# A minibinder variant series against an Amycolatopsis anti-sigma factor antagonist

The starting design is a 92-residue minibinder that lays two helices against a largely helical face of its target, an anti-sigma factor antagonist from Amycolatopsis. All structures and binding outcomes here are computed, and none comes from a measurement.

Starting design: SNEELNAIDAAIEAVLRPELARLLAILVGFDPRLLELMGEIREAEEEGEEEEAARVKAQYEAVFEPYVVYLRQFIAVQHGIVGAQRRMARRR

Target: MAEEAFAVRHRVTGDAVVVTASGGVDLCSAPALISEMDQARRAAVPPQPVIVDLSHVDFLGSAGLSLLVEAEQRCAEAGTPLRLVASSRVVLRALEAADLRQVFTVSETLECALSEG

The predicted pose of the binder on its target:
């Protein structure tokens, strides 16, 4: 069950807020990710980015893709740009399949995402 | 205009949101099968069963293909809602 393996947290680090997720993002786990991303967005002080680290996510379903699209819009409106860390084939393929690769700033590592700013 | 804003709001509530909900329900129905096949691929690869892994990957692709069709429709509807809401907010 995805919700048994799913974990998410955020932390304020330097000039960014980092959300780290692991496990599967599906209908069961999406509410926890939504809640954590909302907290992260509110903790970020413009122009600090909100970085969502998906390096340990092993499934990104449609519920997860939908919430990322909404989060990008909310972060843009707040002046706290959203960045993704995605390196796994599973996550990158989900973004490509949804035609979202161009919508997000995607880095292969957290170090790269932090240096974007 | 007020007439234009009312038309946008009516389209969001009467057309786009029901379509978004319908597409999401379809997409969520794919989740269990995709997760099952991903687990089978991982297990076969860990055990070095190359022919089994290739066979399950082919099954995964057959499920993933129609999933992508619905997924792109869903994301397009979602973008339409967000875009319309931003235009309404600018006019208020």
């Amino acid at each position: 069950m995805a919700e048994e393996a799913f974990a998410v947290r955020h932390r304020v680090t330097g000039d960014a807020v980092v959300v780290t997720a692991s496990g599967g993002v599906d209908l069961c786990s999406a509410p926890a990710l939504i809640s954590e991303m909302d907290q992260a967005r509110r903790a970020a002080v413009p122009p600090q980015p909100v970085i969502v680290d998906l390096s340990h996510v092993d499934f990104l379903g449609s519920a997860g893709l939908s919430l990322l699209v909404e989060a990008e819009q909310r972060c843009a409106e707040a002046g706290t740009p959203l960045r993704l860390v995605a390196s796994s084939r599973v996550v990158l393929r989900a973004l490509e399949a949804a035609d979202l690769r161009q919508v997000f700033t995607v880095s292969e590592t957290l170090e790269c995402a932090l240096s974007e700013g | 205009s007020n007439e234009e804003l009312n038309a946008i709001d009516a389209a969001i509530e009467a057309v786009l949101r029901p379509e978004l909900a319908r597409l999401l329900a379809i997409l969520v129905g794919f989740d269990p099968r995709l997760l099952e096949l991903m687990g089978e691929i991982r297990e076969a690869e860990e055990e070095g069963e190359e022919e089994e892994a290739a066979r399950v990957k082919a099954q995964y692709e057959a499920v993933f293909e129609p999933y992508v069709v619905y997924l792109r429709q869903f994301i397009a509807v979602q973008h339409g809602i967000v875009g319309a809401q931003r235009r309404m907010a600018r006019r208020r």

Binder helix 1 gathers D31, L35 and M38 around the target's loop residue F59. Helix 2 sets F64, V68, L71 and I75 along a mostly nonpolar patch that includes target L65, A97, A98 and L100. It also makes polar contacts, from E61 to target R93, from R72 to the backbone of target A97, and from Q78 to target S66.

Each step mutates the current lead, the best design so far, and is compared with it.

## Step 1: L20H

Binder L20, in helix 1, has no steady contact with the target. In the prediction, L20H seems to diminish affinity sharply. The variant cannot be placed reliably on the target, so contacts do not explain the loss. The starting design remains the current lead.

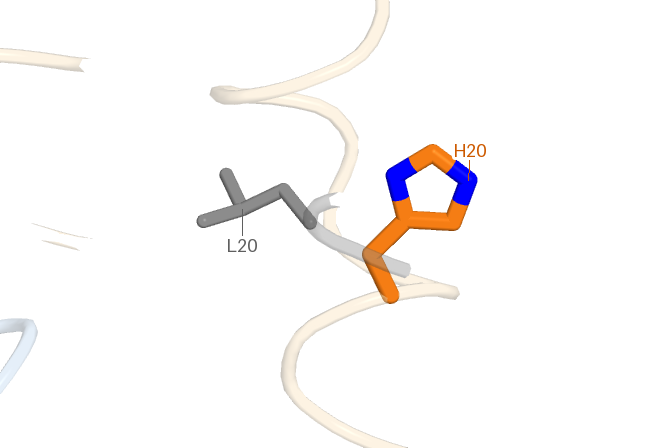
L20H laid onto the starting pose, with the old side chain gray and the new one orange; target residues, blue in the close-ups, are too distant to appear here. Only one of the repeated predictions is pictured each time, with dashes for its possible hydrogen bonds; the discussion ignores those that don't recur across predictions.

## Step 2: L35W

Binder L35, in helix 1, rests against target F59. Under L35W, predicted binding to the target is worse. No dependable pose emerges, though the large, rigid indole may be hard to fit beside the target's phenyl ring. Leucine stays.

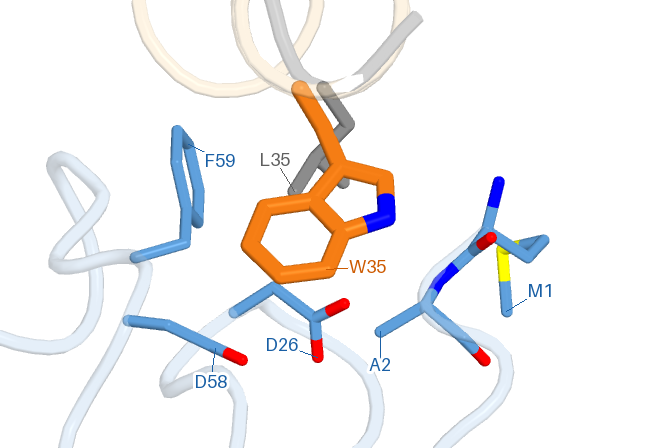
L35W beside target D26, D58 and F59.

## Step 3: M38K

Binder M38, in helix 1, lies against target F59 and V90. The effect of M38K on modelled binding is strongly detrimental. The variant's placement is uncertain, but a plausible cause is the cost of taking a charge out of water and setting it between nonpolar side chains. The mutation is dropped.

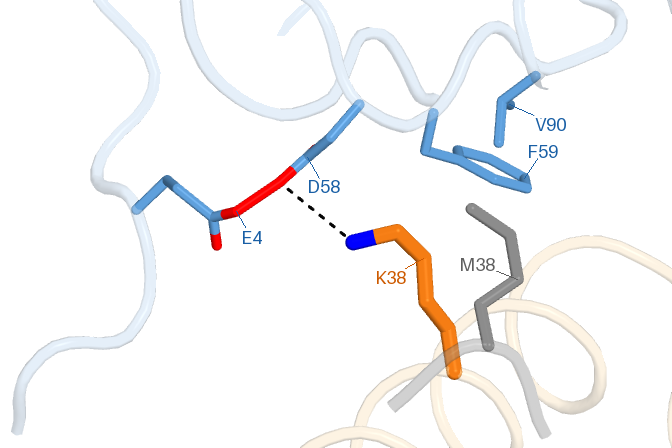
M38K with target D58, F59 and V90.

## Step 4: M38A

M38A trims the same methionine, which touches target F59 and V90, to a methyl group. Swapped into the current lead, it does not appreciably alter predicted binding. Alanine keeps the V90 contact and gives up F59. Elsewhere, binder R42 gains a salt bridge with target D58, while binder R72 stops packing against target A97. These changes may offset one another, or the position may need little bulk. The current lead keeps M38.

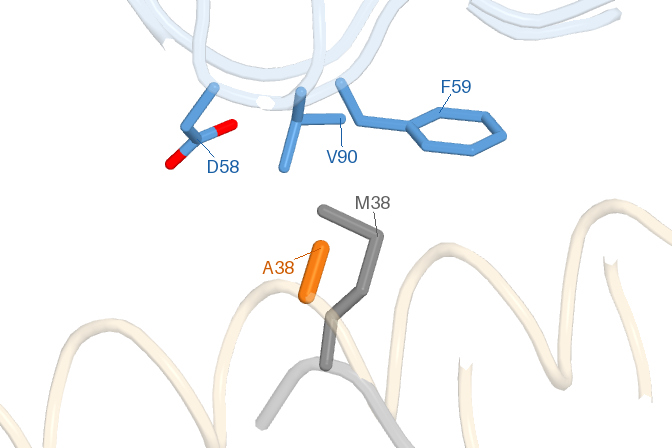
M38A near target D58, F59 and V90.

## Step 5: D31E

Binder D31, in helix 1, sits against target F59, and D31E lengthens it by one methylene. The predicted verdict against the target: strongly favorable. E31 still touches F59 and now hydrogen bonds to both the backbone and the side chain of target S62. Since the charge is unchanged, the gain probably comes from the extra reach. D31E is carried forward in the current lead.

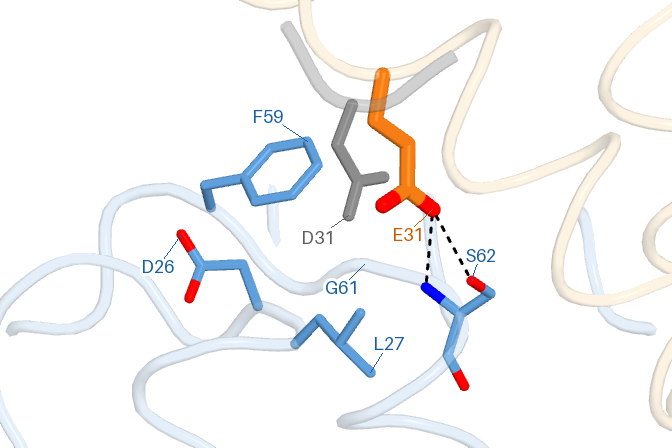
D31E with target F59, G61 and S62.

## Step 6: I75Q

Binder I75, in helix 2, leans on target L100. I75Q seems to diminish predicted affinity severely. Glutamine still reaches L100, although binder R72 loses its packing against target A98. A polar amide is probably a poor substitute for a branched hydrocarbon next to leucine, even when the contact persists. Isoleucine is retained.

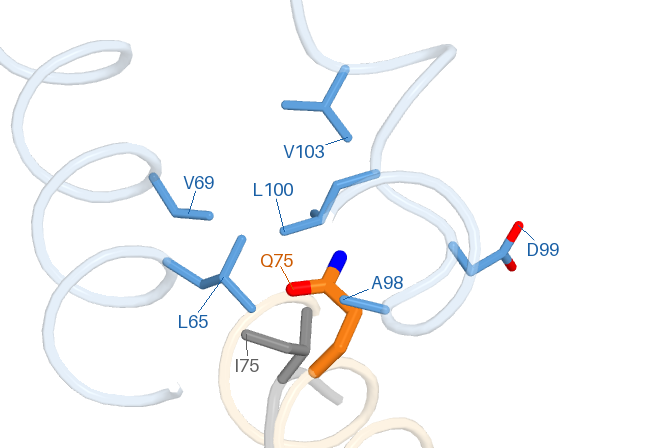
I75Q among target L65, V69, A98 and L100.

## Step 7: L71K

Binder L71, in helix 2, nestles among target S62, L65, A97 and A98. Under L71K, computed binding to the target is far worse. The prediction settles on no trustworthy arrangement of the complex. Lysine would presumably bury its charge in a mostly nonpolar hollow with no acidic partner. The current lead is unchanged.

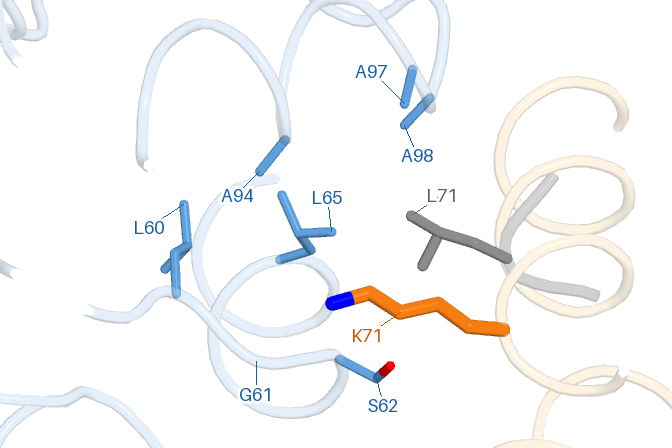
L71K with target S62, L65, A97 and A98.

## Step 8: L71V

L71V puts a shorter nonpolar residue where leucine meets target S62, L65, A97 and A98. Its effect on predicted binding is detrimental, though less so than that of lysine. Valine reaches only A98, and binder R72 loses its hydrogen bond to the backbone of target E96. The chemistry appears suitable, but the side chain is probably too short to fill the space. L71 stays.

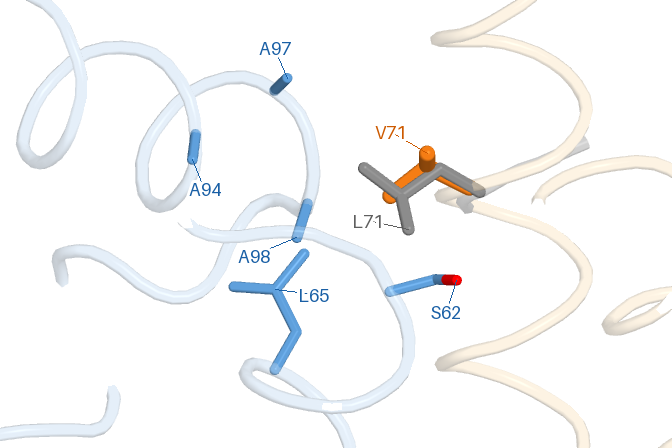
L71V facing target S62, L65, A97 and A98.

## Step 9: R72M

In the current lead, R72 of binder helix 2 hydrogen bonds to the backbone of target E96 and A97 and lies against A97 and A98. Swapped into this design, R72M greatly impairs modelled binding. Methionine only grazes A97. It is long and flexible but cannot donate hydrogen bonds, so the lost hold on the target's backbone is the likely cause. Arginine is kept.

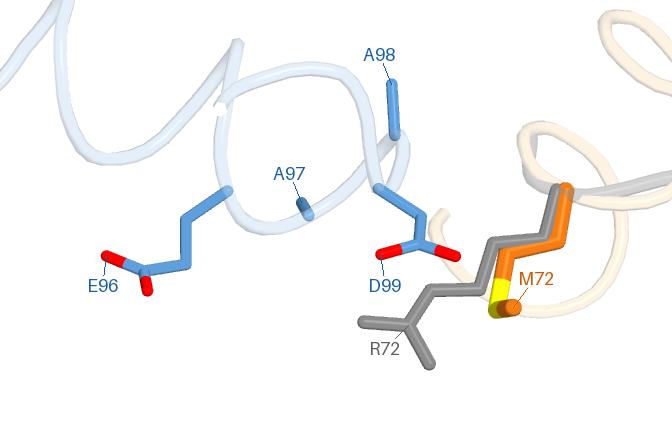
R72M beside target E96, A97, A98 and D99.

## Step 10: R72L

R72L places a branched hydrocarbon where arginine bonds to the backbone of target E96 and A97. The computed result against the target: strongly unfavorable. Leucine makes contact with target A98, but the hydrogen bonds are gone, and nonpolar packing apparently cannot make up for them. The mutation is not taken forward.

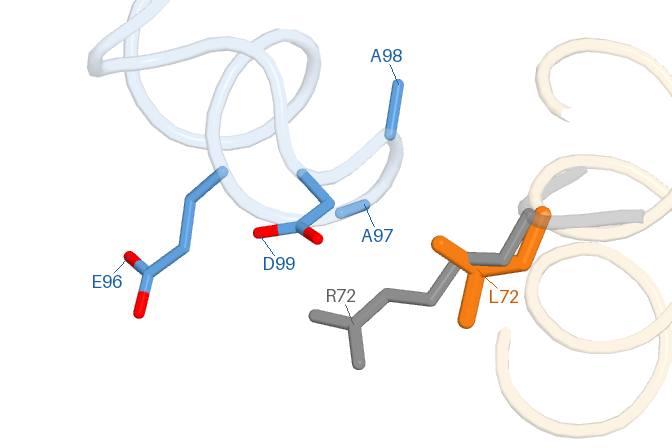
R72L with target E96, A97, A98 and D99.

## Step 11: L71W

L71W brings the largest aromatic side chain to the binder position enclosed by target S62, L65, A97 and A98. It seems to diminish computed affinity steeply. The variant has no reliable pose from which to read contacts. Tryptophan probably overfills the hollow and keeps helix 2 from seating. The current lead retains leucine.

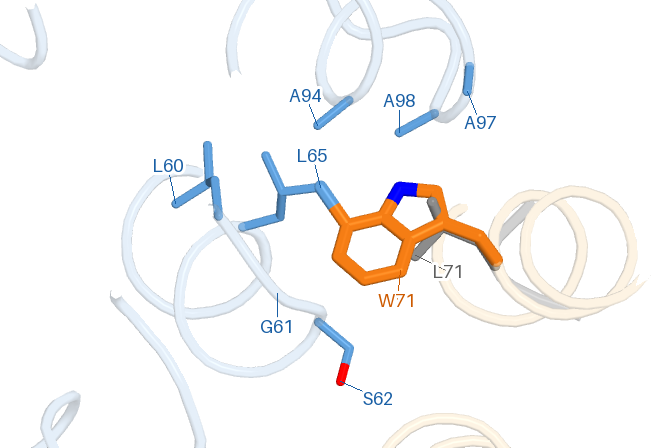
L71W among target S62, L65, A97 and A98.

## Step 12: R72H

R72H exchanges the arginine that contacts target E96, A97 and A98 for a shorter, polar ring. Under R72H, predicted binding to the target is worse. Histidine keeps the hydrogen bond to the A97 backbone and the packing against A98, but loses the bond to E96. This partial hold may be why it costs less than methionine or leucine. R72 remains.

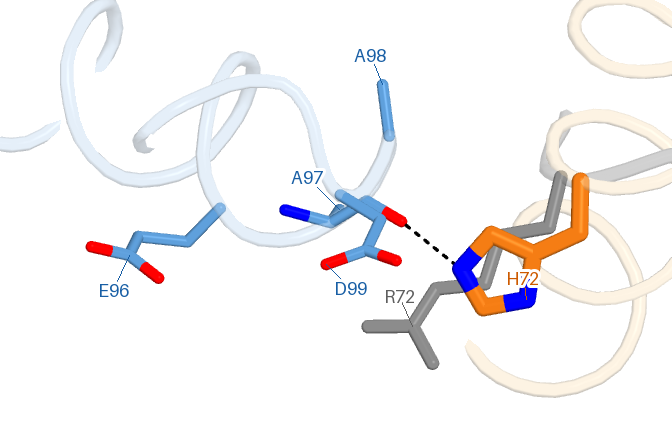
R72H next to target E96, A97, A98 and D99.

## Step 13: F64I

Binder F64, in helix 2, lies across target R93 and A97. The effect of F64I on modelled binding is detrimental. Isoleucine makes no lasting contact with the target, and the salt bridge from binder E61 to target R93 also disappears. The phenyl ring may both cover the surface and position R93 for that pairing. Phenylalanine stays.

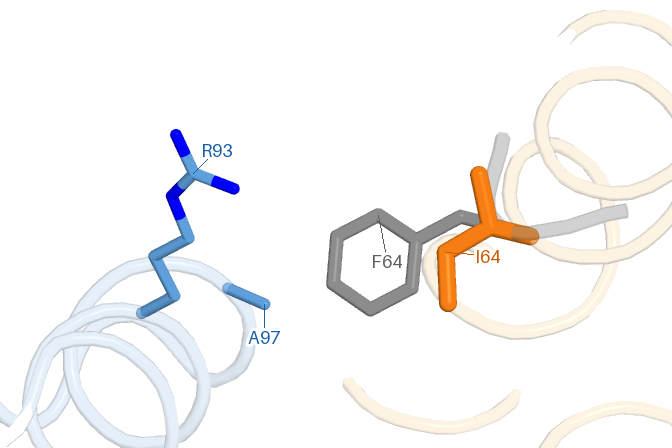
F64I with target R93 and A97.

## Step 14: L20H

L20H is now applied to the design carrying D31E, in which binder L20 still has no steady target contact. Swapped into the current lead, it boosts predicted binding. H20 lightly brushes target S66, while binder R72 loses its packing against target A98, changes that hardly explain the gain. Only D31E separates this variant from that of step 1, so E31 may anchor helix 1 well enough for histidine to be useful. L20H joins D31E in the current lead.

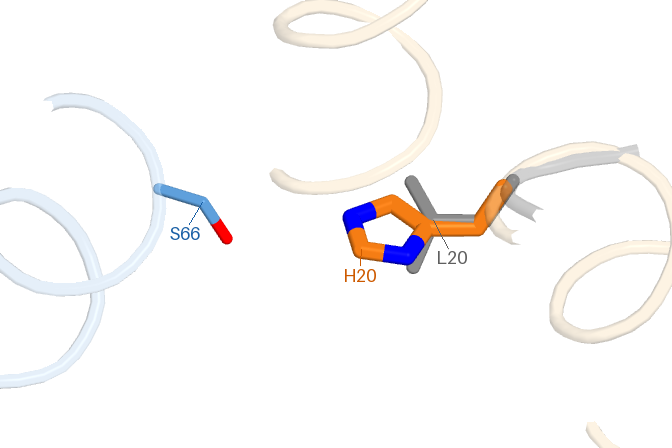
L20H near target S66.

## Step 15: Q78K

Binder Q78, in helix 2, hydrogen bonds to the backbone and side chain of target S66 and rests against S66 and V69. The prediction for Q78K against the target: favorable. Lysine gives up those hydrogen bonds but keeps the packing and extends to target E70, forming a salt bridge. Binder H20 now hydrogen bonds to S66, and binder H79 and V82 gain contacts with target V69 and E70, respectively. The new charge pair likely drives the gain, perhaps helped by histidine taking over at S66. Q78K is carried forward.

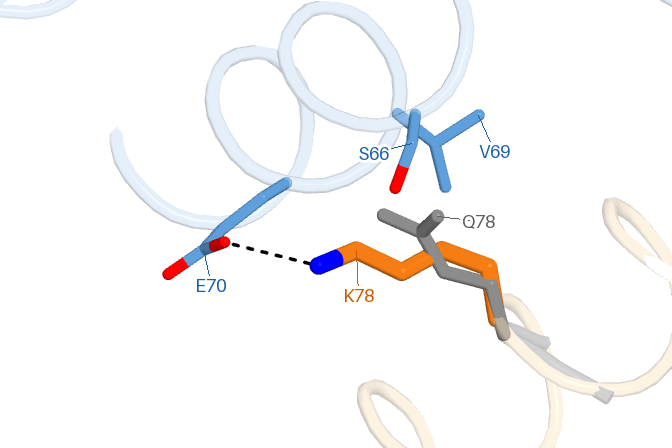
Q78K with target S66, V69 and E70.

## Step 16: L35R

L35R puts a long, charged side chain where binder L35 touches target F59. It seems to leave predicted affinity about intact. Arginine keeps the F59 contact and adds a salt bridge with target D26. Its flexible stem may fit where tryptophan's ring does not, while the salt bridge may only repay the cost of shedding water. The current lead keeps L35.

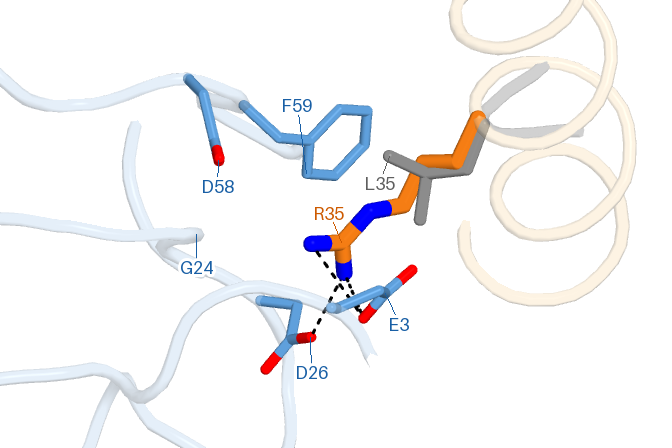
L35R beside target D26, D58 and F59.

## The best design and what the target wants

The best design is L20H+D31E+Q78K, which has a confidently modelled interface and is predicted to bind far better than the start.

Final sequence: SNEELNAIDAAIEAVLRPEHARLLAILVGFEPRLLELMGEIREAEEEGEEEEAARVKAQYEAVFEPYVVYLRQFIAVKHGIVGAQRRMARRR

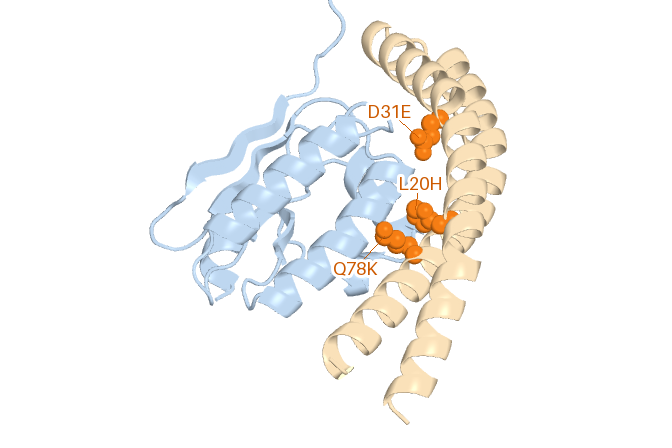
The final complex, with the target pale blue, the binder pale orange and the side chains of L20H+D31E+Q78K as orange spheres.

On binder helix 2, the predictions favor a closely fitted nonpolar core: phenylalanine at 64 against target R93 and A97, leucine at 71 among target S62, L65, A97 and A98, and isoleucine at 75 against target L65 and L100. Around that core they favor polar side chains long enough to reach specific partners: glutamate at 31 for target S62, arginine at 72 for the backbone of target E96 and A97, and lysine at 78 for target E70. Histidine at 20, near target S66, is favored only with E31 already present.

Binder positions near target F59 allow some latitude, with arginine at 35 and alanine at 38 each predicted to be about neutral. The predictions argue against lysine at 38 or 71, tryptophan at 35 or 71, smaller side chains at 64 or 71, a polar amide at 75, and replacements at 72 that give up hydrogen bonds to the target's backbone.